The starting design is a 114-residue nanobody (VHH) set against a largely helical surface of the flagellar protein FliT, from a Gammaproteobacteria bacterium.

Target sequence: MSYSEPLWSKVIMMTDKMLDHARQEHWPDVTVIESQRQVLIKQCFDSSTALSALATVRDNIMQVMRVDKEISQLCEKKRASIAIDLNGQRHSRKACQSYQQCG

Starting nanobody: DVQLQESGGGLVQAGGSLRLSCAASGSILSISIVGWWRQAPGKEREFVARISKSRYTILADSVKGRFTISIDSAENTLALQMNRLKPEDTAVYYCFAFNGEQYWGQGTQVTVSS

Structure prediction before any mutation:
């Protein structure tokens, strides 16, 4: 029984874990998983050379991109909230930079 | 270890509908990916539909607009609603789960007569 999608299934699983961490504002975990996921995505493309796999690649990439867009929106919401707090406290630009970007 | 059991297969005329169910031994909401694959006689197993924990669903192009995948959390089952069935939908339908490892059900036969 041949099954050619275990790498994509793992990529999707990792992508959903990133979203779960982003929703909990565990941004360092999102960054770690994203780095690990990028290695697997490259492996998926390196192993996917047949034209018959194009629909599978399309569907998996579209899902990753849609979830990543949601993660990015959560990150932008957090960055905007931090900027508002810092403006209200009148912190210096150096202090703003120490709160870090999301990720 | 996840055990999967399909039900709801049978014989139906073209244009008809069937609803397949898949019972899981553990909490279905804790599984990263659940879905359906099918295998027609003499052909390779092919993807039909999946749903992931982020609630994204993907359906194969051949079934979009006709099939719907859903989870019934109260019954702890995965469902596939199949409408406007065609003879080419005739296959053994397998429930599938992935949670780091792959798990498959035994399959249920769907036969669509013309």

Numbering runs sequentially along each chain, not by an antibody scheme. Every structure here is a prediction, and every effect on binding is a computational judgement of the modelled interface, not a measurement.

The nanobody's CDR1 residues Ser32 and Ile33, with Phe98 of CDR3, cover the target's Ser9, Lys10, Ile12 and Met13. In CDR2, Ser52, Lys53 and Ser54 hydrogen-bond to target Asp16, and Arg50 to target Asn60 and Gln63, while Tyr56 and Ile58 lie along the helix carrying Gln63. From the framework, Trp37 meets target Glu5, and both Asp61 and Lys64 sit near target Arg58.

## Candidate 1: S32E and L59F

With S32E in CDR1 and L59F in CDR2, the candidate scores far below the starting design. Ser32 had rested on the target's Met13, while Leu59 only grazed its Asp59. A carboxylate may be unwelcome beside methionine, but no reliable pose emerges to test that idea.

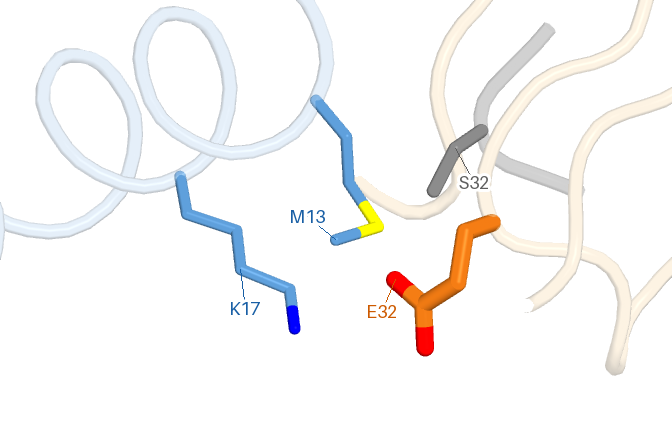
S32E near target Met13 and Lys17, with the old side chain gray, the new one orange and target residues blue. Here and below, any dashes link polar atoms that lie close in one sampled model; some don't hold up in repeat predictions, and the text doesn't count them.

## Candidate 2: S52H, I58H and F98T

Combining S52H and I58H in CDR2 with F98T in CDR3 makes the modelled interaction much weaker. The prediction finds no settled placement. Histidine may be too bulky where the binder's Ser52 bonded to target Asp16 and Gln63, and threonine offers much less nonpolar surface than Phe98.

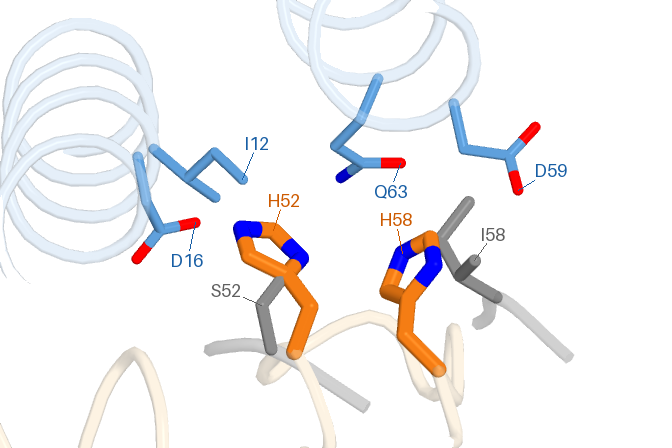
S52H and I58H with target Ile12, Asp16, Asp59 and Gln63.

## Candidate 3: S52T, I58T and E101R

With S52T and I58T in CDR2 and E101R in CDR3, the modelled interaction gets stronger. Thr52 keeps the hydrogen bond to target Asp16 and adds packing against it, but gives up the bond to Gln63. Thr58 now bonds to that glutamine, where isoleucine had leaned on target Asp59. Threonine's hydroxyl and methyl plausibly suit these close, polar spots.

Position 101 has no lasting target contact before or after. Elsewhere, the binder's Ile33 reaches target Met13, its Phe47 settles on Thr56 and Asp59, and its Lys64 no longer sits near the like-charged Arg58. No mutation can be credited alone, and all three are carried forward as the best design so far.

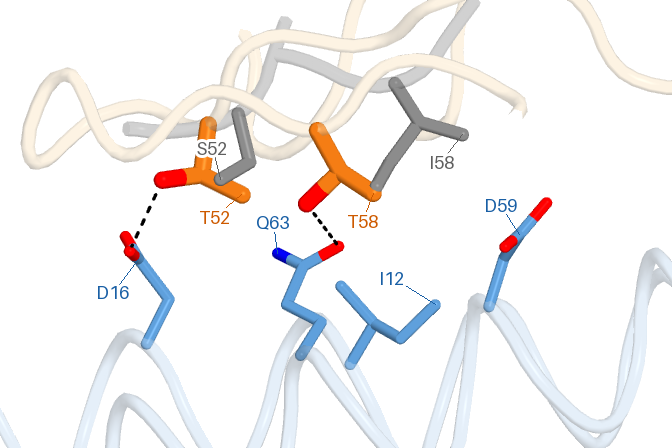
S52T and I58T beside target Ile12, Asp16, Asp59 and Gln63.

## Candidate 4: K53F, S54R and Y56F

The CDR2 mutations K53F, S54R and Y56F score far below the best design so far. The nanobody shifts to another pose, with Phe53 against target residues including Ile41 and Phe45, Arg54 at Met65 and Ser72, and Phe56 at Gln38 and Ile41. These nonpolar contacts apparently cannot make up for Ser54's hydrogen bonds to target Asp16 and Tyr56's original packing.

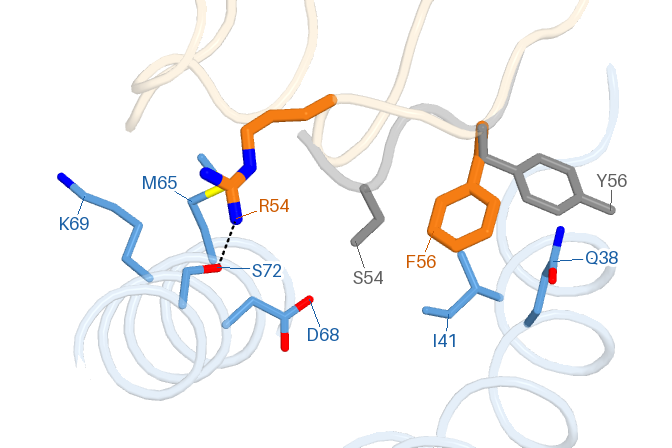
Y56F and S54R near target Gln38, Ile41, Met65 and Ser72, with the old binder laid onto the new pose.

## Candidate 5: T57K and F96Q

T57K in CDR2 and F96Q in CDR3 together score above the best design so far. Phe96 had pressed against target Glu5, whereas Gln96 hydrogen-bonds to both Glu5 and Ser9. An amide probably suits these polar partners better than a ring does. The binder's Gln102 also gains a bond to target Ser9, and Phe47 a backbone bond to target Thr56.

Neither residue at position 57 holds a target contact, so F96Q is the likelier cause, though it is not tested alone. Both mutations join the best design so far.

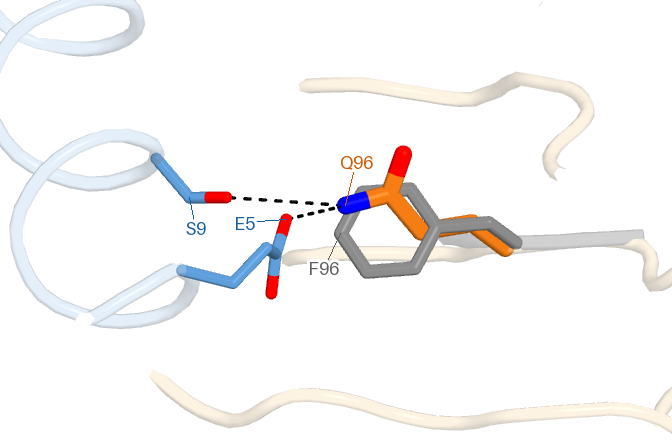
F96Q with target Glu5 and Ser9.

## Candidate 6: R50M, K53N and T58Y

Placing R50M, K53N and T58Y in CDR2 weakens the modelled interaction sharply. In a changed pose, Met50 lies on target Ile61, Asn53 on Phe45, and Tyr58 by Leu54 and Arg58. Methionine cannot reproduce Arg50's hydrogen bonds to target Asn60 and Gln63, and Thr58's bond to Gln63 goes too, which may release the loop.

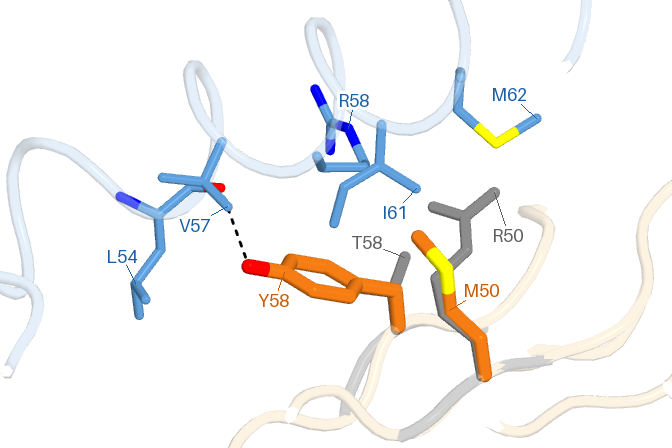
R50M and T58Y near target Leu54, Arg58 and Ile61, with the old binder laid onto the new pose.

## Candidate 7: T52S and F98Y

The pair T52S (CDR2) and F98Y (CDR3) scores far below the best design so far. The binder's Ser52 bonds to target Asp16 and Gln63 but lacks threonine's packing, while Tyr98 covers the same residues as phenylalanine. The nanobody also loses the Trp37 and Phe47 backbone contacts with target Thr56, and Ser54's bond to Arg23. A small shift may be responsible, but the contacts do not fully explain so large a drop.

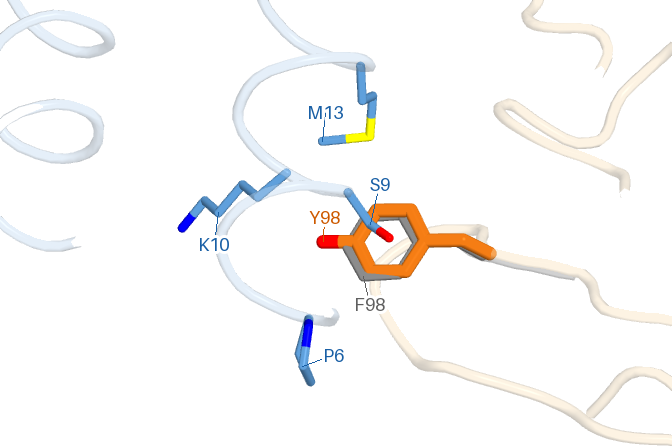
F98Y against target Pro6, Ser9, Lys10 and Met13.

## Candidate 8: T52Y and S54Q

With T52Y and S54Q in CDR2, the modelled interaction becomes much weaker. No dependable pose is found. Both original residues held short hydroxyl side chains against target Asp16, and longer ones may push the loop beyond hydrogen-bonding range.

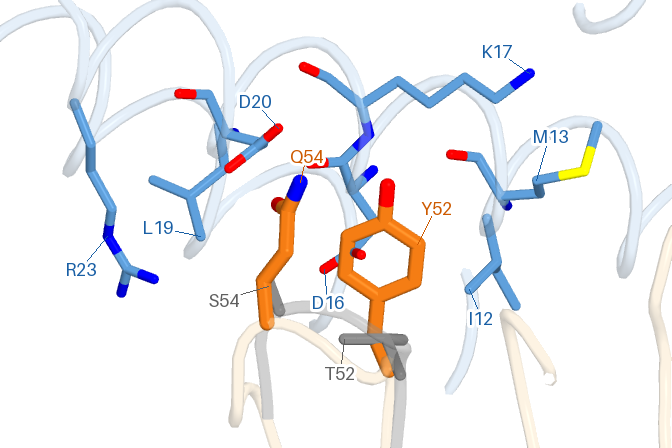
T52Y and S54Q near target Asp16, Asp20 and Arg23, with the variant laid onto the earlier pose.

## Candidate 9: K53N and F98N

K53N in CDR2 and F98N in CDR3 leave the candidate scoring far below the best design so far. The nanobody repositions, and residue 53 loses its backbone bond to target Asp16. Asn98 bonds to target Asn60 instead of covering Ser9, Lys10 and Met13, suggesting that a small amide cannot hold the ring's place.

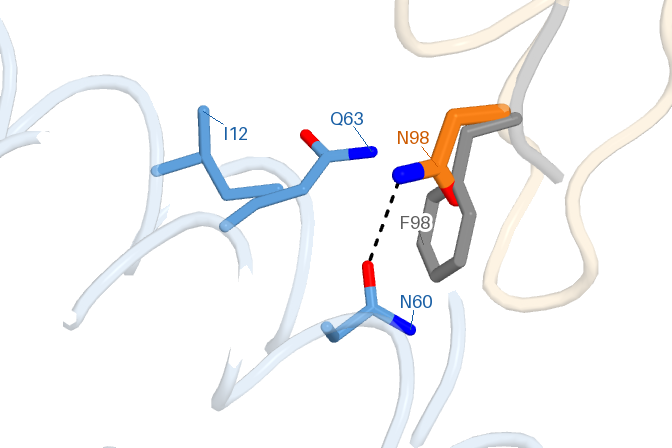
F98N near target Ile12, Asn60 and Gln63, with the old binder laid onto the new pose.

## Candidate 10: S32R and F98S

Under S32R in CDR1 and F98S in CDR3, the modelled interaction weakens greatly. Arg32 keeps contact with target Met13 and adds salt bridges to Asp16 and Asp20. Ser98, however, offers just a hydrogen bond to target Ser9, which Gln96 no longer bonds to. Salt bridges compete with water and may repay little of the lost aromatic packing, although arginine's own effect is not separated.

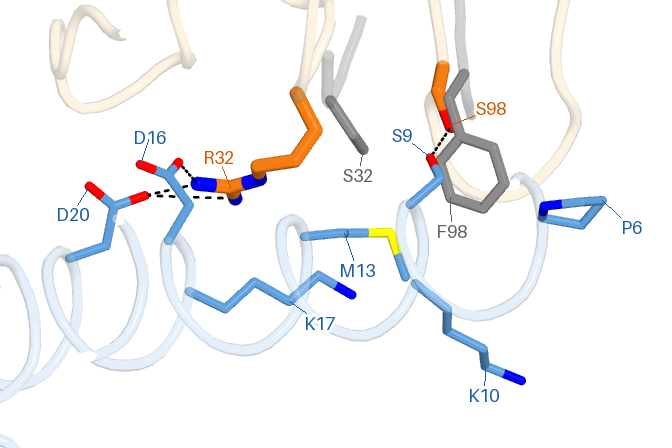
S32R and F98S with target Ser9, Lys10, Met13, Asp16 and Asp20.

## Candidate 11: S32D, Y56R and T58V

A candidate carrying S32D in CDR1 with Y56R and T58V in CDR2 scores far below the best design so far. Its placement is uncertain. Tyr56 had covered the target's Leu19, Gln63 and Val67, a partly nonpolar patch that may suit arginine poorly. Valine matches Thr58 in shape but lacks a hydroxyl for target Gln63.

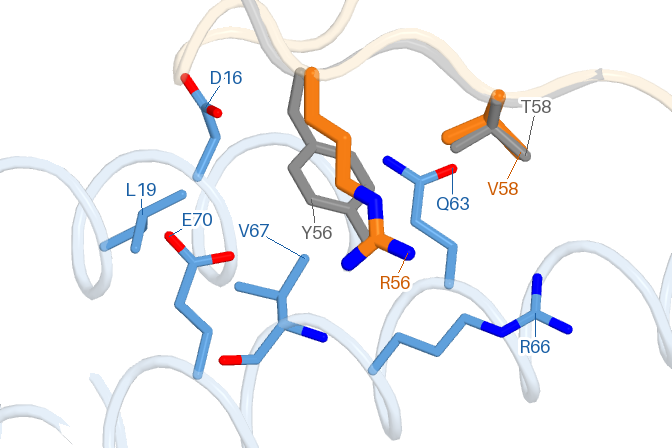
Y56R and T58V near target Leu19, Gln63 and Val67, with the variant laid onto the earlier pose.

## Candidate 12: I33T, R50D and S54F

I33T in CDR1, joined by R50D and S54F in CDR2, gives a much weaker modelled interaction. Without a trustworthy pose, the causes are inferred. Threonine makes Ile33's contact with target Ile12 and Met13 more polar, aspartate lacks Arg50's reach, and phenylalanine removes Ser54's hydroxyl from target Asp16.

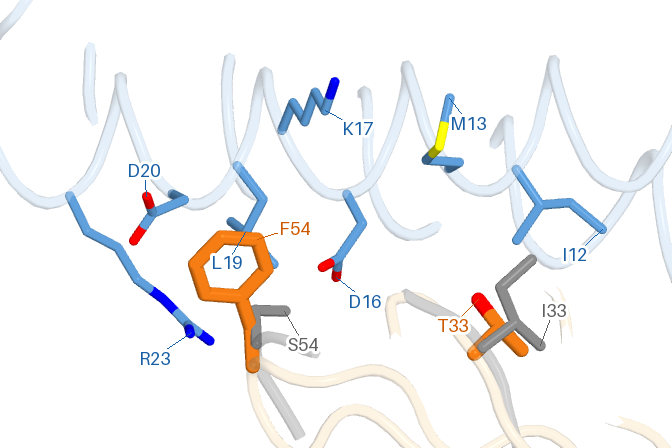
S54F and I33T near target Ile12, Met13, Asp16 and Arg23, with the variant laid onto the earlier pose.

## Candidate 13: K53V, Y56F and F98M

K53V and Y56F in CDR2, with F98M in CDR3, score far below the best design so far. No clear arrangement is predicted. Lys53 bonded to target Asp16 through its backbone, whose shape a branched valine might disturb. Losing Tyr56's hydroxyl or Phe98's rigid ring could also matter.

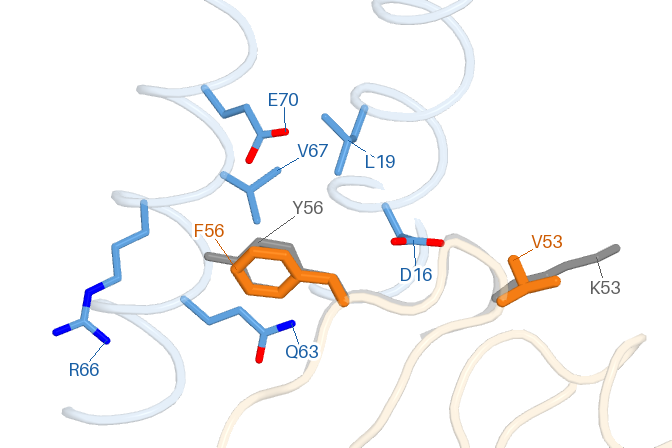
Y56F and K53V near target Asp16, Leu19, Gln63 and Val67, with the variant laid onto the earlier pose.

## Candidate 14: T52S and Y56N

The modelled interaction gets far weaker with T52S and Y56N in CDR2. The pose is unresolved. Serine at binder position 52 allows a defined pose in the starting design and candidate 7, so suspicion falls more on asparagine, which is probably too small to span target Leu19 and Val67.

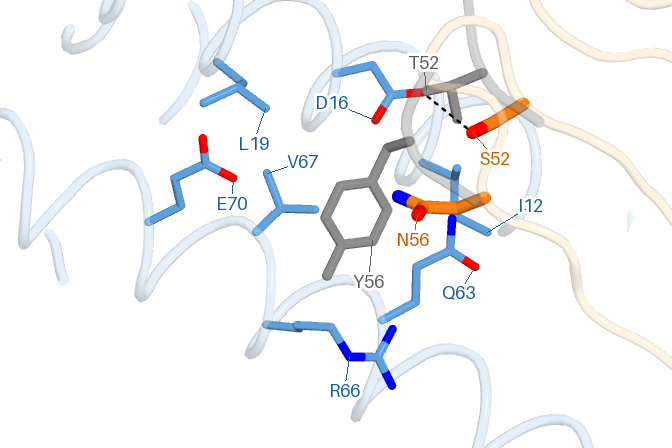
Y56N and T52S with target Asp16, Leu19, Gln63 and Val67.

## Candidate 15: R50D, T58I and Q96E

With R50D and T58I in CDR2 and Q96E in CDR3, the candidate scores far below the best design so far. It has no convincing placement. Both CDR2 mutations remove side chains that bonded to target Gln63, and Glu96 would bring a negative charge to target Glu5, where glutamine was a hydrogen-bond partner.

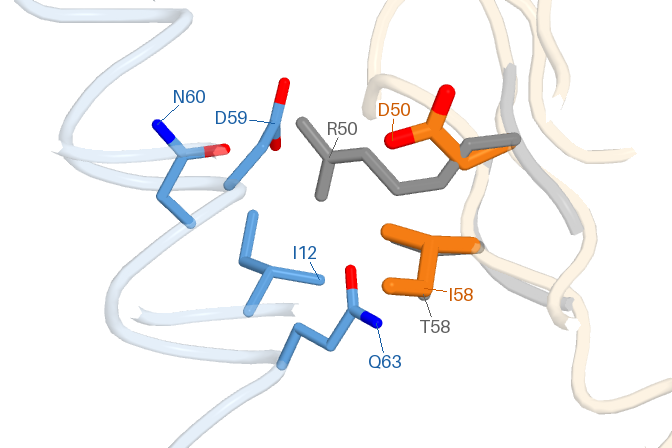
R50D and T58I near target Ile12, Asp59, Asn60 and Gln63, with the variant laid onto the earlier pose.

## Candidate 16: S54E, Y56T and T58R

Introducing S54E, Y56T and T58R into CDR2 greatly weakens the modelled interaction. The prediction cannot place the nanobody reliably. Glu54 could repel target Asp16, Thr56 would cover less of Leu19 and Val67, and Arg58 may be too long for threonine's spot beside target Gln63.

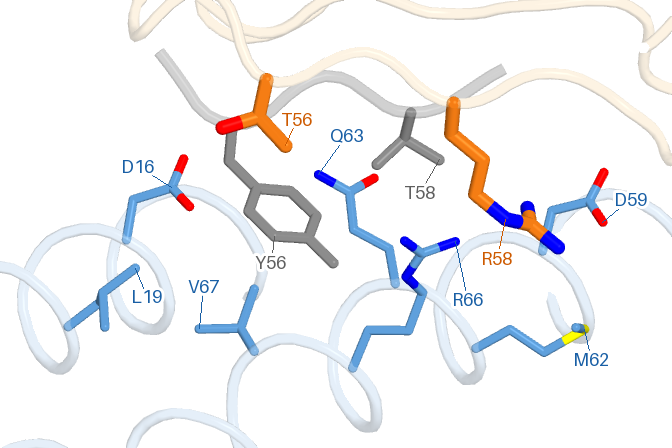
T58R and Y56T with target Leu19, Asp59, Gln63, Arg66 and Val67.

## Candidate 17: I33V and F98V

I33V in CDR1 and F98V in CDR3 score far below the best design so far. Val33 only brushes target Ile12 and Met13, and Val98 keeps Ser9 but loses Lys10 and Met13. The binder's Gln96 and Gln102 also lose their bonds to target Ser9, and Phe47 its backbone bond to Thr56. Both replacements are nonpolar, so this patch seems to need volume as well.

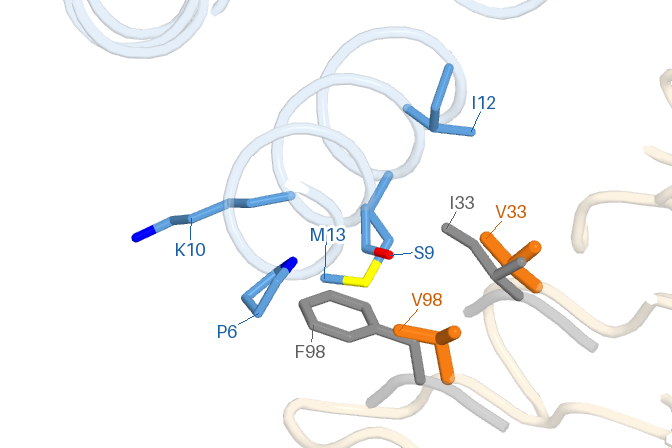
F98V and I33V against target Pro6, Ser9, Lys10, Ile12 and Met13.

## Candidate 18: S32Q, R50E and K53A

Combining S32Q in CDR1 with R50E and K53A in CDR2 leaves the modelled interaction far weaker. No firm pose results. Glutamate reverses Arg50's charge and cannot donate its hydrogen bonds to target Asn60 and Gln63, a plausible cause that cannot be separated from the other mutations.

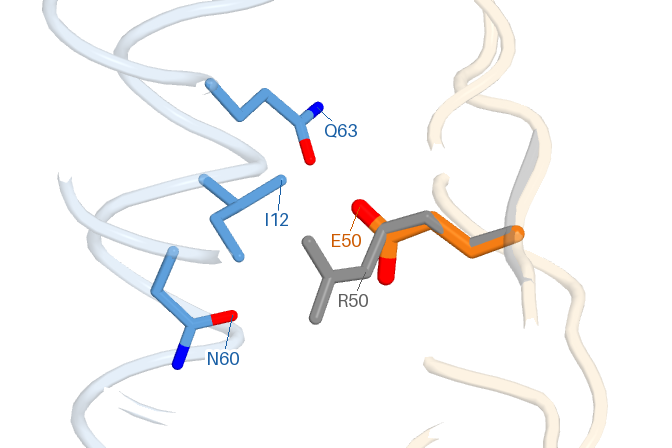
R50E near target Ile12, Asn60 and Gln63, with the variant laid onto the earlier pose.

## Candidate 19: T58D, Q96I and F98K

T58D in CDR2, with Q96I and F98K in CDR3, scores far below the best design so far. The placement is again indeterminate. Isoleucine cannot make Gln96's bonds to target Glu5 and Ser9, Lys98 would approach target Lys10, and Asp58 would lie near target Asp59, so like charges may add to the loss.

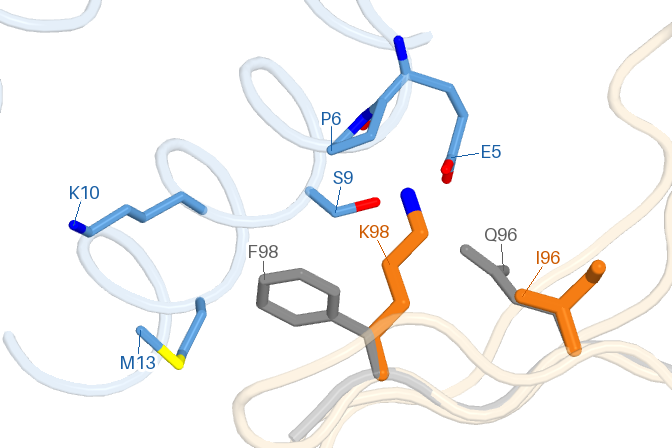
F98K and Q96I near target Glu5, Ser9, Lys10 and Met13, with the variant laid onto the earlier pose.

## The resulting design

The overall best is candidate 5, carrying S52T, T57K, I58T, F96Q and E101R. It scores far above the starting design, and its interface is predicted with confidence.

Final nanobody: DVQLQESGGGLVQAGGSLRLSCAASGSILSISIVGWWRQAPGKEREFVARITKSRYKTLADSVKGRFTISIDSAENTLALQMNRLKPEDTAVYYCQAFNGRQYWGQGTQVTVSS

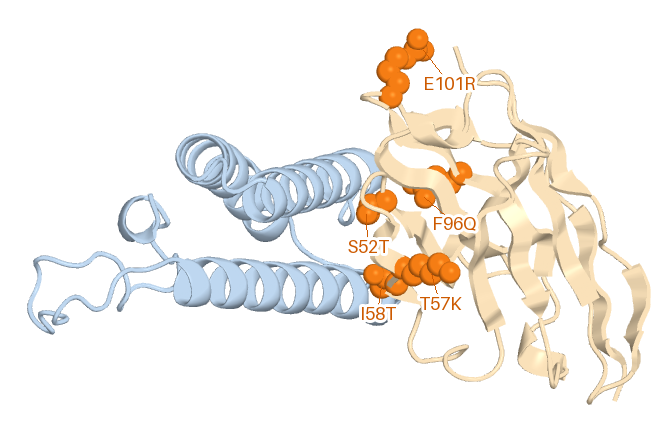
The whole final complex, with the target pale blue, the binder pale orange and side chains that differ from the start as orange spheres.

## What this target wants

Because mutations always come in groups, these preferences are inferences. The predictions favor full-sized nonpolar side chains over the target's Ser9, Lys10, Ile12 and Met13, supplied by the binder's Ile33 and Phe98. They also favor an aromatic residue, Tyr56, across target Leu19, Gln63 and Val67, with framework Trp37 and Phe47 against target Thr56.

Around this packing, they favor closely fitted hydrogen bonds. Target Asp16 takes the small hydroxyl side chains of Thr52 and Ser54, along with the backbone of Lys53 and Ser54. Target Gln63 takes Thr58 and Arg50, whose long side chain also reaches Asn60. Target Glu5 and Ser9 take the neutral amides of Gln96 and Gln102. The binder's Lys57 and Arg101 have no demonstrated role at the interface.

The predictions argue against shrinking Ile33, replacing Arg50, Tyr56 or Phe98, enlarging the residues beside target Asp16, or bringing acidic groups toward it or Glu5. They also give no support for trading established packing for new salt bridges or for contacts in another pose.